Fitting a nanobody to an acyl carrier protein

This site poses a problem of mixed chemistry: oily helical side chains lie beside an acidic aspartate and a loop with exposed backbone. A binder has to cover the nonpolar surface without depriving the polar groups of partners. The target is an acyl carrier protein from an unclassified Kitasatospora, and the binder is a nanobody.

Target sequence: MATTTEHGPVVADIIGIFADILDADGEISPDSDFFESGGNSVLAGVLVAKLQKAFQAKVTIREVFAASTPAQLADVVVARAAAPR

Starting nanobody: DVQLQESGGGSVQAGGSLTLSCTASGLLIRLNLMGWYRQAPGKERELIATISAIGRTDYKDSVQGRFIITRDNTGDNTKSTVTLQMNRLKPEDTAVYYCNTENYRTGENTWGQGTRVTVSS

The two are predicted to dock like this:
């Protein structure tokens, strides 16, 4: 049974982006912290760029530091994708 | 409200190719998971391919390597176009093909009206 969480497909996409950037051989979950999973400020910049391009959402590096898990960041991505330019 | 319109169905001989298209509209639909289901006569509807907002794809084994799903999310957030390129078609691929969207927020699925594909020997 697929249990949906808020922003389910977006969370799954961000999990994939985390795994890609971090070259993680472990599992990335909705609650995995980017920085605790091997991220750093340089890689956070890469993450911001990928999110902006992928979702056409003006996500900032400050927001990544504040919302550093896929679940948290999905809320930010959806909000920024909904915002007027 | 979500609107899905499939096109591109038709008849083709085995070994041939067809391209299906789905135009989708709805609030923030570009964030949705998009996909294709099919239903052969007397069978249950089955998921055959998905593509995420960022282009991540997944395929049912029976179509892997023959079908290619692609997505055009350019433009505003309320529209998305998804394409299914079907190659090396077999009579077993004969079915009604449905475009599908899974809501980015709720996971709710919506299907289009379907487009018929007939593959003859």
């Amino acid at each position: 049974m697929a249990t949906t969480t808020e922003h389910g497909p977006v969370v799954a996409d961000i999990i994939g982006i985390f795994a890609d950037i971090l070259d993680a051989d472990g599992e990335i979950s909705p609650d995995s912290d980017f920085f605790e999973s091997g991220g750093n400020s340089v890689l956070a910049g890469v993450l911001v760029a990928k999110l902006q391009k992928a979702f056409q959402a003006k996500v900032t590096i400050r927001e990544v530091f504040a919302a550093s898990t896929p679940a948290q960041l999905a809320d930010v991505v959806v909000a920024r994708a909904a915002a007027p330019r | 409200d979500v609107q899905l319109q499939e096109s591109g169905g038709g008849s083709v001989q085995a070994g041939g190719s067809l391209t299906l298209s789905c135009t989708a509209s709805g609030l923030l639909i570009r964030l949705n998971l998009m996909g294709w289901y099919r239903q052969a006569p007397g069978k249950e509807r089955e998921l055959i391919a998905t593509i995420s907002a960022i282009g991540r794809t997944d395929y049912k084994d029976s179509v892997q390597g023959r079908f290619i799903i692609t997505r055009d999310n350019t433009g505003d957030n309320t529209k998305s176009t998804v394409t299914l390129q079907m190659n090396r078609l077999k009579p077993e691929d004969t079915a009604v093909y449905y475009c599908n969207t899974e809501n980015y927020r709720t996971g709710e699925n919506t299907w289009g009206q379907g487009t018929r594909v007939t593959v003859s020997s």

Every structure and binding outcome here comes from prediction rather than measurement. Numbering is sequential along each chain, not by an antibody scheme. Each step makes replacements in the running best, initially the starting nanobody.

Problem: The binder's Tyr104, in CDR3, packs against target Val78 and makes a backbone hydrogen bond with target Gly8. What does Y104F do?

Solution: It scores below the running best, with no reliable pose. Only a hydroxyl is removed, and the known contacts do not explain why that matters.

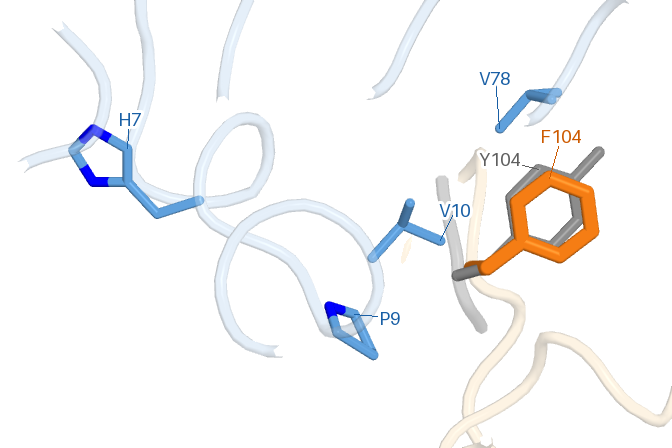
Y104F near target His7, Pro9, Val10 and Val78, with the old side chain gray, the new one orange and target residues blue. Throughout, dashed lines are the polar contacts of just the one model drawn; some don't hold up in repeat predictions, and the text doesn't count them.

Problem: Arg30, in CDR1, rests against target Gln56. How does R30N fare?

Solution: It scores about level and is not kept. Asparagine only grazes target Phe55, suggesting that arginine's reach and charge add little here.

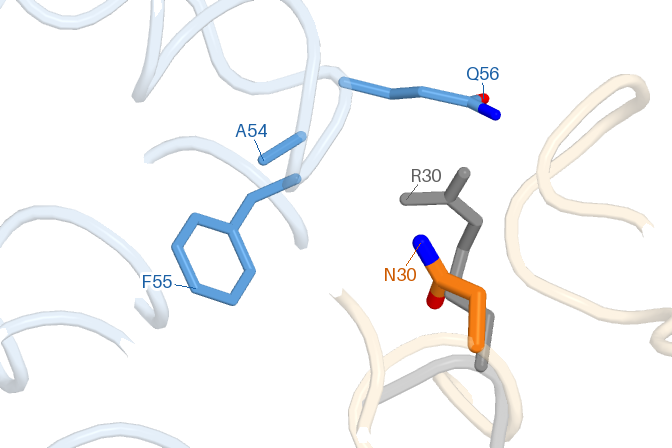
R30N with target Ala54, Phe55 and Gln56.

Problem: Leu28, in CDR1, covers target Ala81 and Ala82, while Ser52, in CDR2, hydrogen-bonds to target Asp13. What follows from L28V/S52K?

Solution: The pair scores far below the running best, and its placement is uncertain. Valine may fall short or lysine may crowd the aspartate; the step cannot separate them.

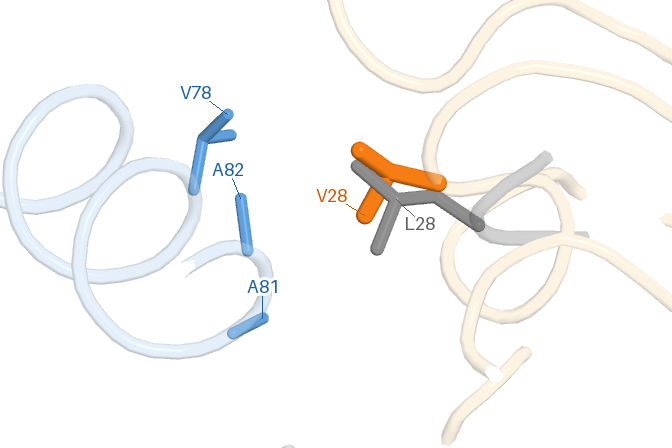
L28V with target Val78, Ala81 and Ala82.

Problem: Leu31, in CDR1, sits against target Val10, Phe55 and Val78, and Arg56, in CDR2, against target Gly16. What about L31R/R56G?

Solution: This scores far below, without a dependable pose. Putting a charge into an oily patch is a plausible cause, though the glycine may contribute.

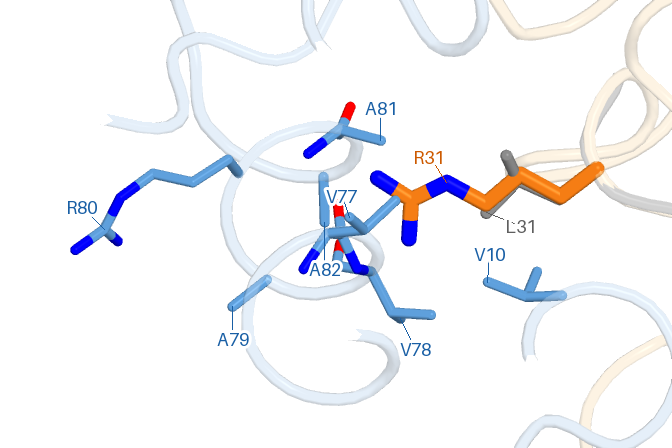
L31R, overlaid on the earlier pose, near target Val10, Val78 and Ala81.

Problem: What if Leu31, on that same patch, becomes its isomer through L31I?

Solution: The variant scores far below and cannot be placed with confidence. Isoleucine is similarly oily but branches nearer the backbone, so shape probably matters.

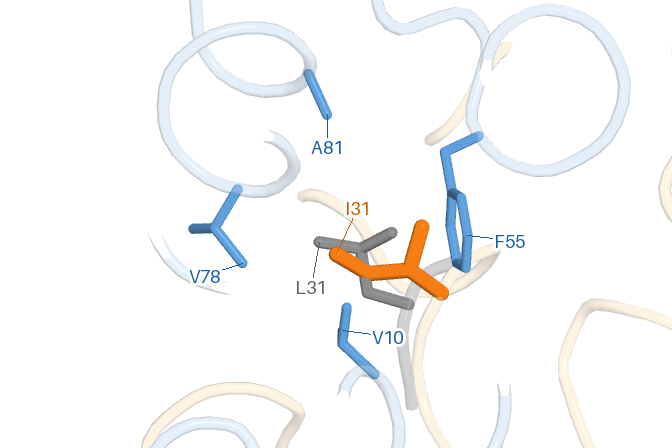
L31I with target Val10, Phe55, Val78 and Ala81.

Problem: Ile54, in CDR2, touches target Asp13, Ile17, Ala54 and Phe55. Arg105, in CDR3, makes a salt bridge with target Glu6 and a backbone bond with target His7. How does I54H/R105N compare?

Solution: It scores below, with no trustworthy pose. Losing either the nonpolar fit or the charge pair could be responsible.

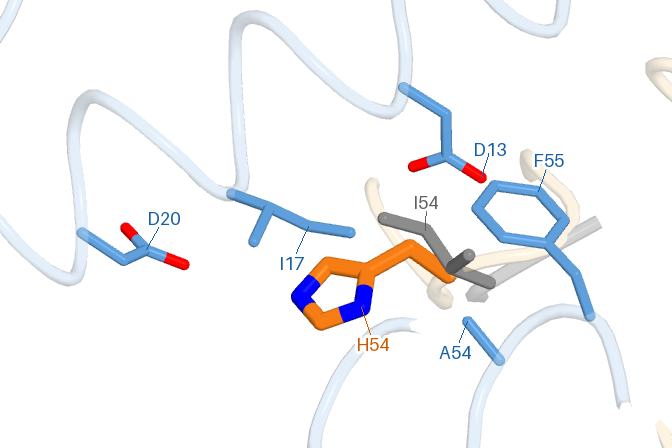
I54H with target Asp13, Ile17, Ala54 and Phe55.

Problem: Gly107, in CDR3, just brushes target Thr4. What does G107S do?

Solution: It scores above the running best and is carried forward. Serine lightly touches target Thr4, His7, Gly8 and Pro9, although binder Ala53 loses its backbone bond to target Asp13. A small polar group may suit this loop, or serine may steady CDR3.

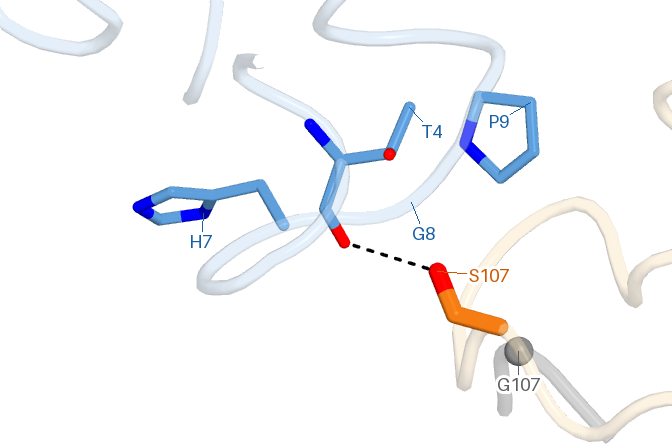
G107S with target Thr4, His7, Gly8 and Pro9.

Problem: Arg56 now packs and hydrogen-bonds at target Gly16 and pairs with target Asp20, while Tyr104 rests on target Val78. What comes of R56T/Y104F?

Solution: It scores far below, and no convincing pose emerges. Y104F already hurt alone, and threonine may add to the cost by giving up the positive charge.

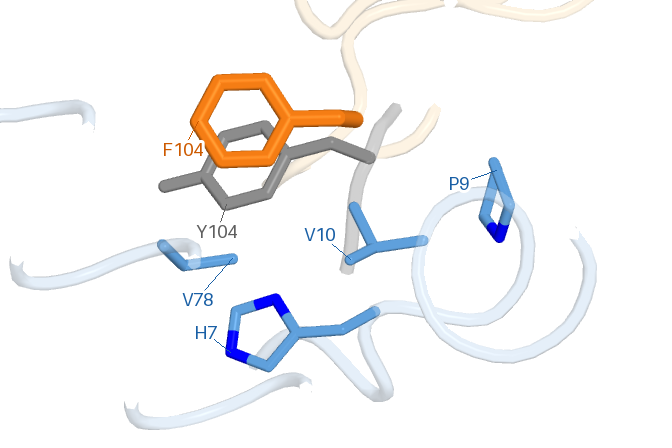
Y104F with target His7, Pro9, Val10 and Val78.

Problem: In CDR1, Leu28 contacts target Ala82 and Leu33 contacts target Pro9. Where does L28Y/L33G land?

Solution: It scores below the running best. Tyrosine still meets Ala82, while glycine scarcely reaches Pro9. Binder Arg30 and Leu31 gain contacts, but these apparently fail to offset the bulkier ring or the lost packing.

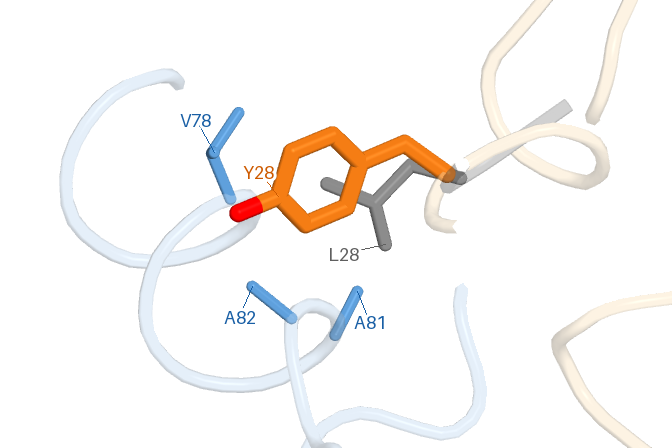
L28Y with target Val78, Ala81 and Ala82.

Problem: Leu31 still faces target Val10, Phe55 and Val78. What is the effect of L31S?

Solution: The design scores far below, lacking a credible pose. Small, polar serine probably leaves unfilled the space that leucine fits.

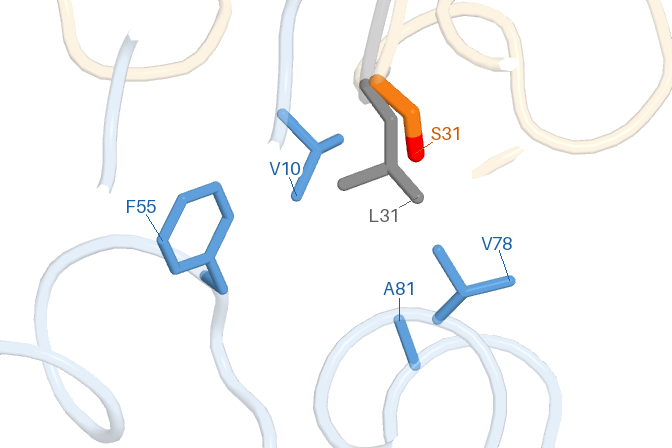
L31S, overlaid on the earlier pose, with target Val10, Phe55, Val78 and Ala81.

Problem: Ala53, in CDR2, skims target Asp13, Ala54 and Phe55, and Glu102, in CDR3, lies on target Pro9. How does A53L/E102Q do?

Solution: It scores above and becomes the running best. Leucine packs against Phe55, and glutamine keeps the Pro9 contact. Binder Arg56 gains a salt bridge to Asp13 and Arg30 a bond to the target Ala54 backbone, while Leu31 loses Phe55 and Val78. Extra nonpolar cover or one less negative charge near an acidic surface could help; neither replacement is tested alone.

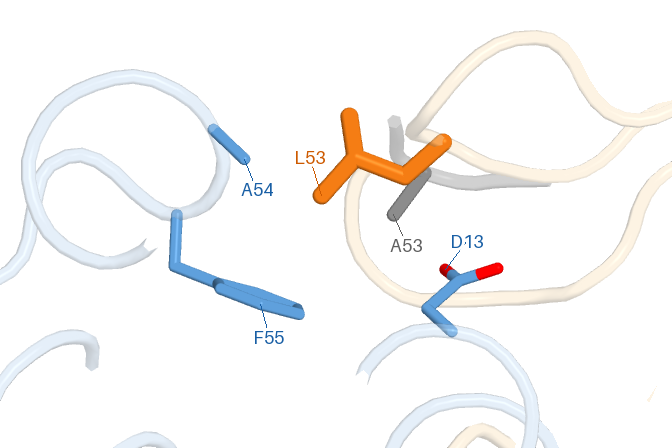
A53L with target Asp13, Ala54 and Phe55.

Problem: Ser107 now packs against target Thr4 and hydrogen-bonds to it. What happens with S107F?

Solution: It scores below. The ring settles on target His7 and Gly8, while binder Leu28 loses target Ala81 and Leu31 loses target Val10. The bulk may shift the nanobody, and the ring cannot replace serine's hydrogen bonds.

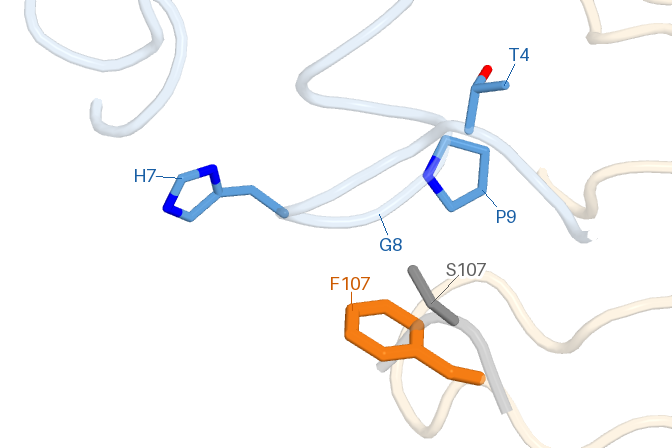
S107F with target Thr4, His7, Gly8 and Pro9.

Problem: Ile54 contacts target Asp13 and Ile17. Tyr104 packs against target Val10 and Val78, its backbone now bonded to Val10. What does I54R/Y104W yield?

Solution: It scores far below, with the pose left in doubt. Both side chains grow, and either could overcrowd the interface.

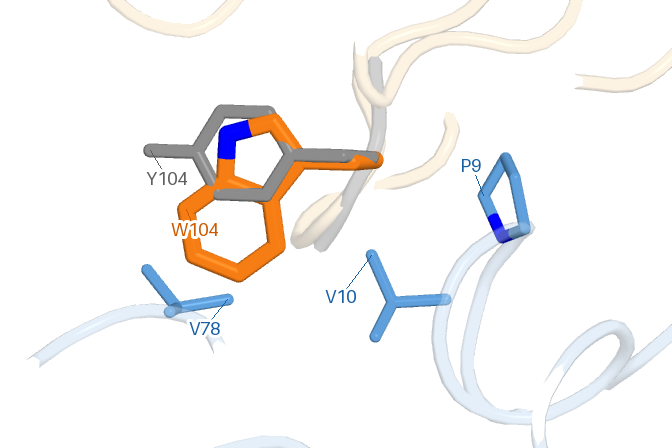
Y104W with target Pro9, Val10 and Val78.

Problem: Leu33 lies against target Pro9. What does L33G do alone?

Solution: It scores about the same and is set aside. Glycine hardly touches Pro9, and binder Arg56 loses target Ala12 and Asp13. Leu33 seems dispensable, which points to tyrosine as the trouble in L28Y/L33G, though the background differs.

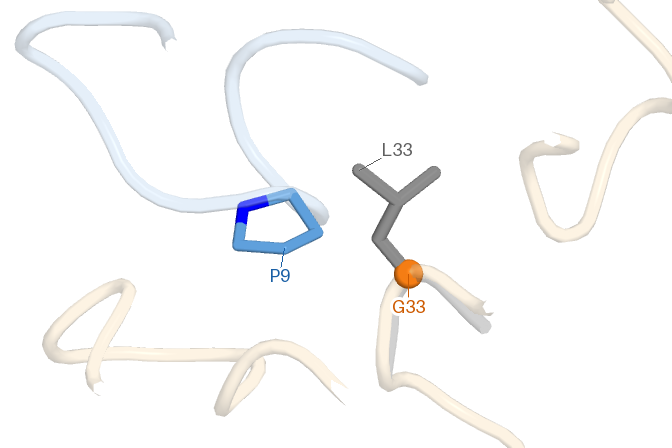
L33G with target Pro9.

Problem: Arg56 packs against target Ala12 and forms a salt bridge with target Asp13. How does R56K compare?

Solution: It scores above the running best and is kept. Lysine retains the positive charge but makes no lasting target contact, so the contacts do not explain the gain.

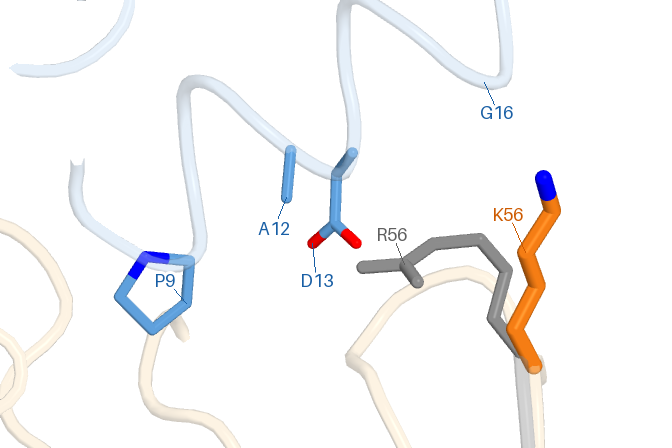
R56K with target Pro9, Ala12, Asp13 and Gly16.

Problem: Leu33 meets target Pro9, and Ser107 now only brushes target Thr4, His7, Gly8 and Pro9. What about L33P/S107T?

Solution: The pair scores far below. Both new residues touch Pro9, but binder Tyr104 loses its backbone bond to target Val10, and framework Leu47 leaves target Met1. Proline may distort the backbone, or threonine's methyl may displace CDR3.

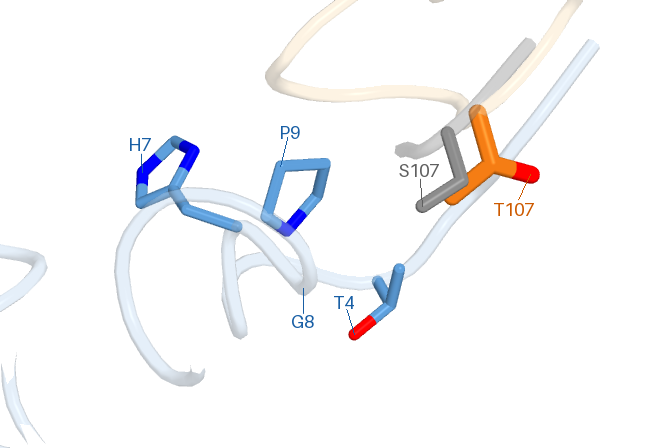
S107T with target Thr4, His7, Gly8 and Pro9.

Problem: Tyr104 covers target Val10 and Val78 and bonds to the Val10 backbone. What is the result of Y104G?

Solution: It scores roughly level, so tyrosine stays. The backbone bond survives, binder Gln102 gains packing on target Pro9, and binder Arg105 gains contacts with target His7 and Ala74. These neighbors may compensate for the missing ring.

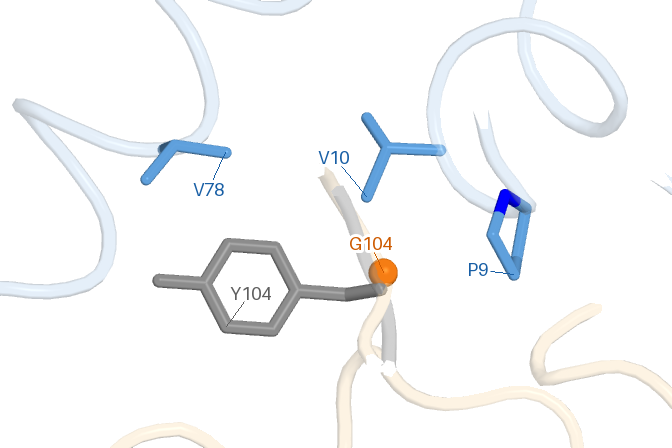
Y104G with target Pro9, Val10 and Val78.

Problem: Ser52 hydrogen-bonds to target Asp13, and Tyr104 has the same contacts as before. How does S52R/Y104Q fare?

Solution: It scores below, although arginine forms a salt bridge with Asp13 and bonds to the target Ala12 backbone. Glutamine keeps Val10 but loses Val78. Burying these polar groups may cost more than the new bonds repay, but neither replacement is isolated.

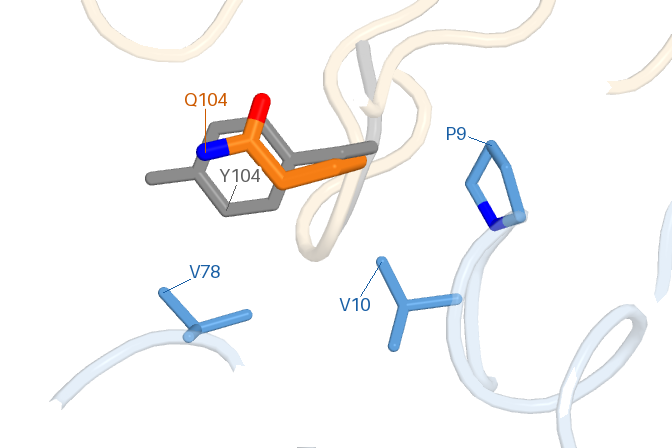
Y104Q with target Pro9, Val10 and Val78.

Problem: Ser107 lies lightly along target Thr4, His7, Gly8 and Pro9. What does S107H do?

Solution: It scores below the running best. Histidine packs against His7 and Gly8 and bonds to the His7 backbone, but binder Tyr104 loses both its bond and its packing with target Val10. As with phenylalanine, a ring here seems to disturb contacts elsewhere.

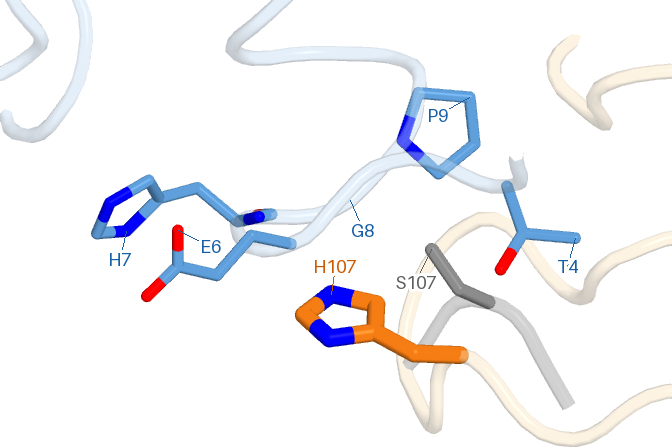
S107H with target Thr4, Glu6, His7, Gly8 and Pro9.

The overall best carries A53L/R56K/E102Q/G107S. It scores far above the starting nanobody, and its predicted interface is moderately confident.

Final nanobody: DVQLQESGGGSVQAGGSLTLSCTASGLLIRLNLMGWYRQAPGKERELIATISLIGKTDYKDSVQGRFIITRDNTGDNTKSTVTLQMNRLKPEDTAVYYCNTQNYRTSENTWGQGTRVTVSS

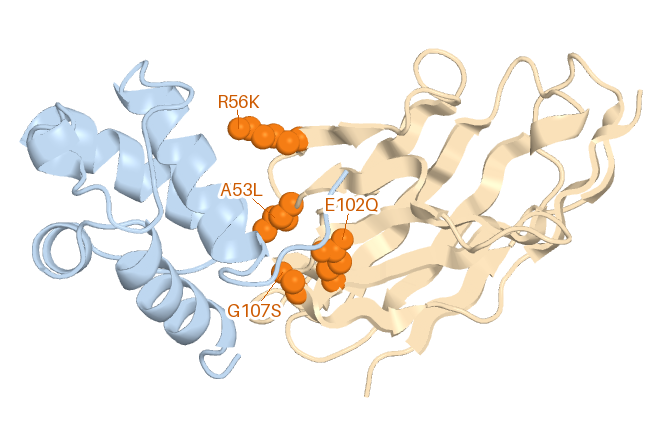
The final complex, with the target pale blue, the binder pale orange and the side chains that differ from the start as orange spheres.

The predictions favor a closely fitted nonpolar center: binder Leu31 on target Val10 and Phe55, with Leu53 also on Phe55 and Leu28 on target Ala81 and Ala82. Leucine at 31 is the clearest preference, since isoleucine and serine each cause a large drop. Ser52 and Ile54 meet target Asp13; changes to them lose ground, but are tested only in pairs, as is the favorable Gln102.

Along the target's N-terminal stretch, the predictions favor backbone hydrogen bonds from binder positions 104 and 105 to target Val10 and Gly8, with a small serine at 107. Tyrosine or glycine serves at 104, and lysine is preferred to arginine at 56, while positions 30 and 33 each tolerate a smaller residue. They argue against rings at 107, phenylalanine at 104, proline at 33 combined with threonine at 107, and assuming that an extra salt bridge means stronger predicted binding.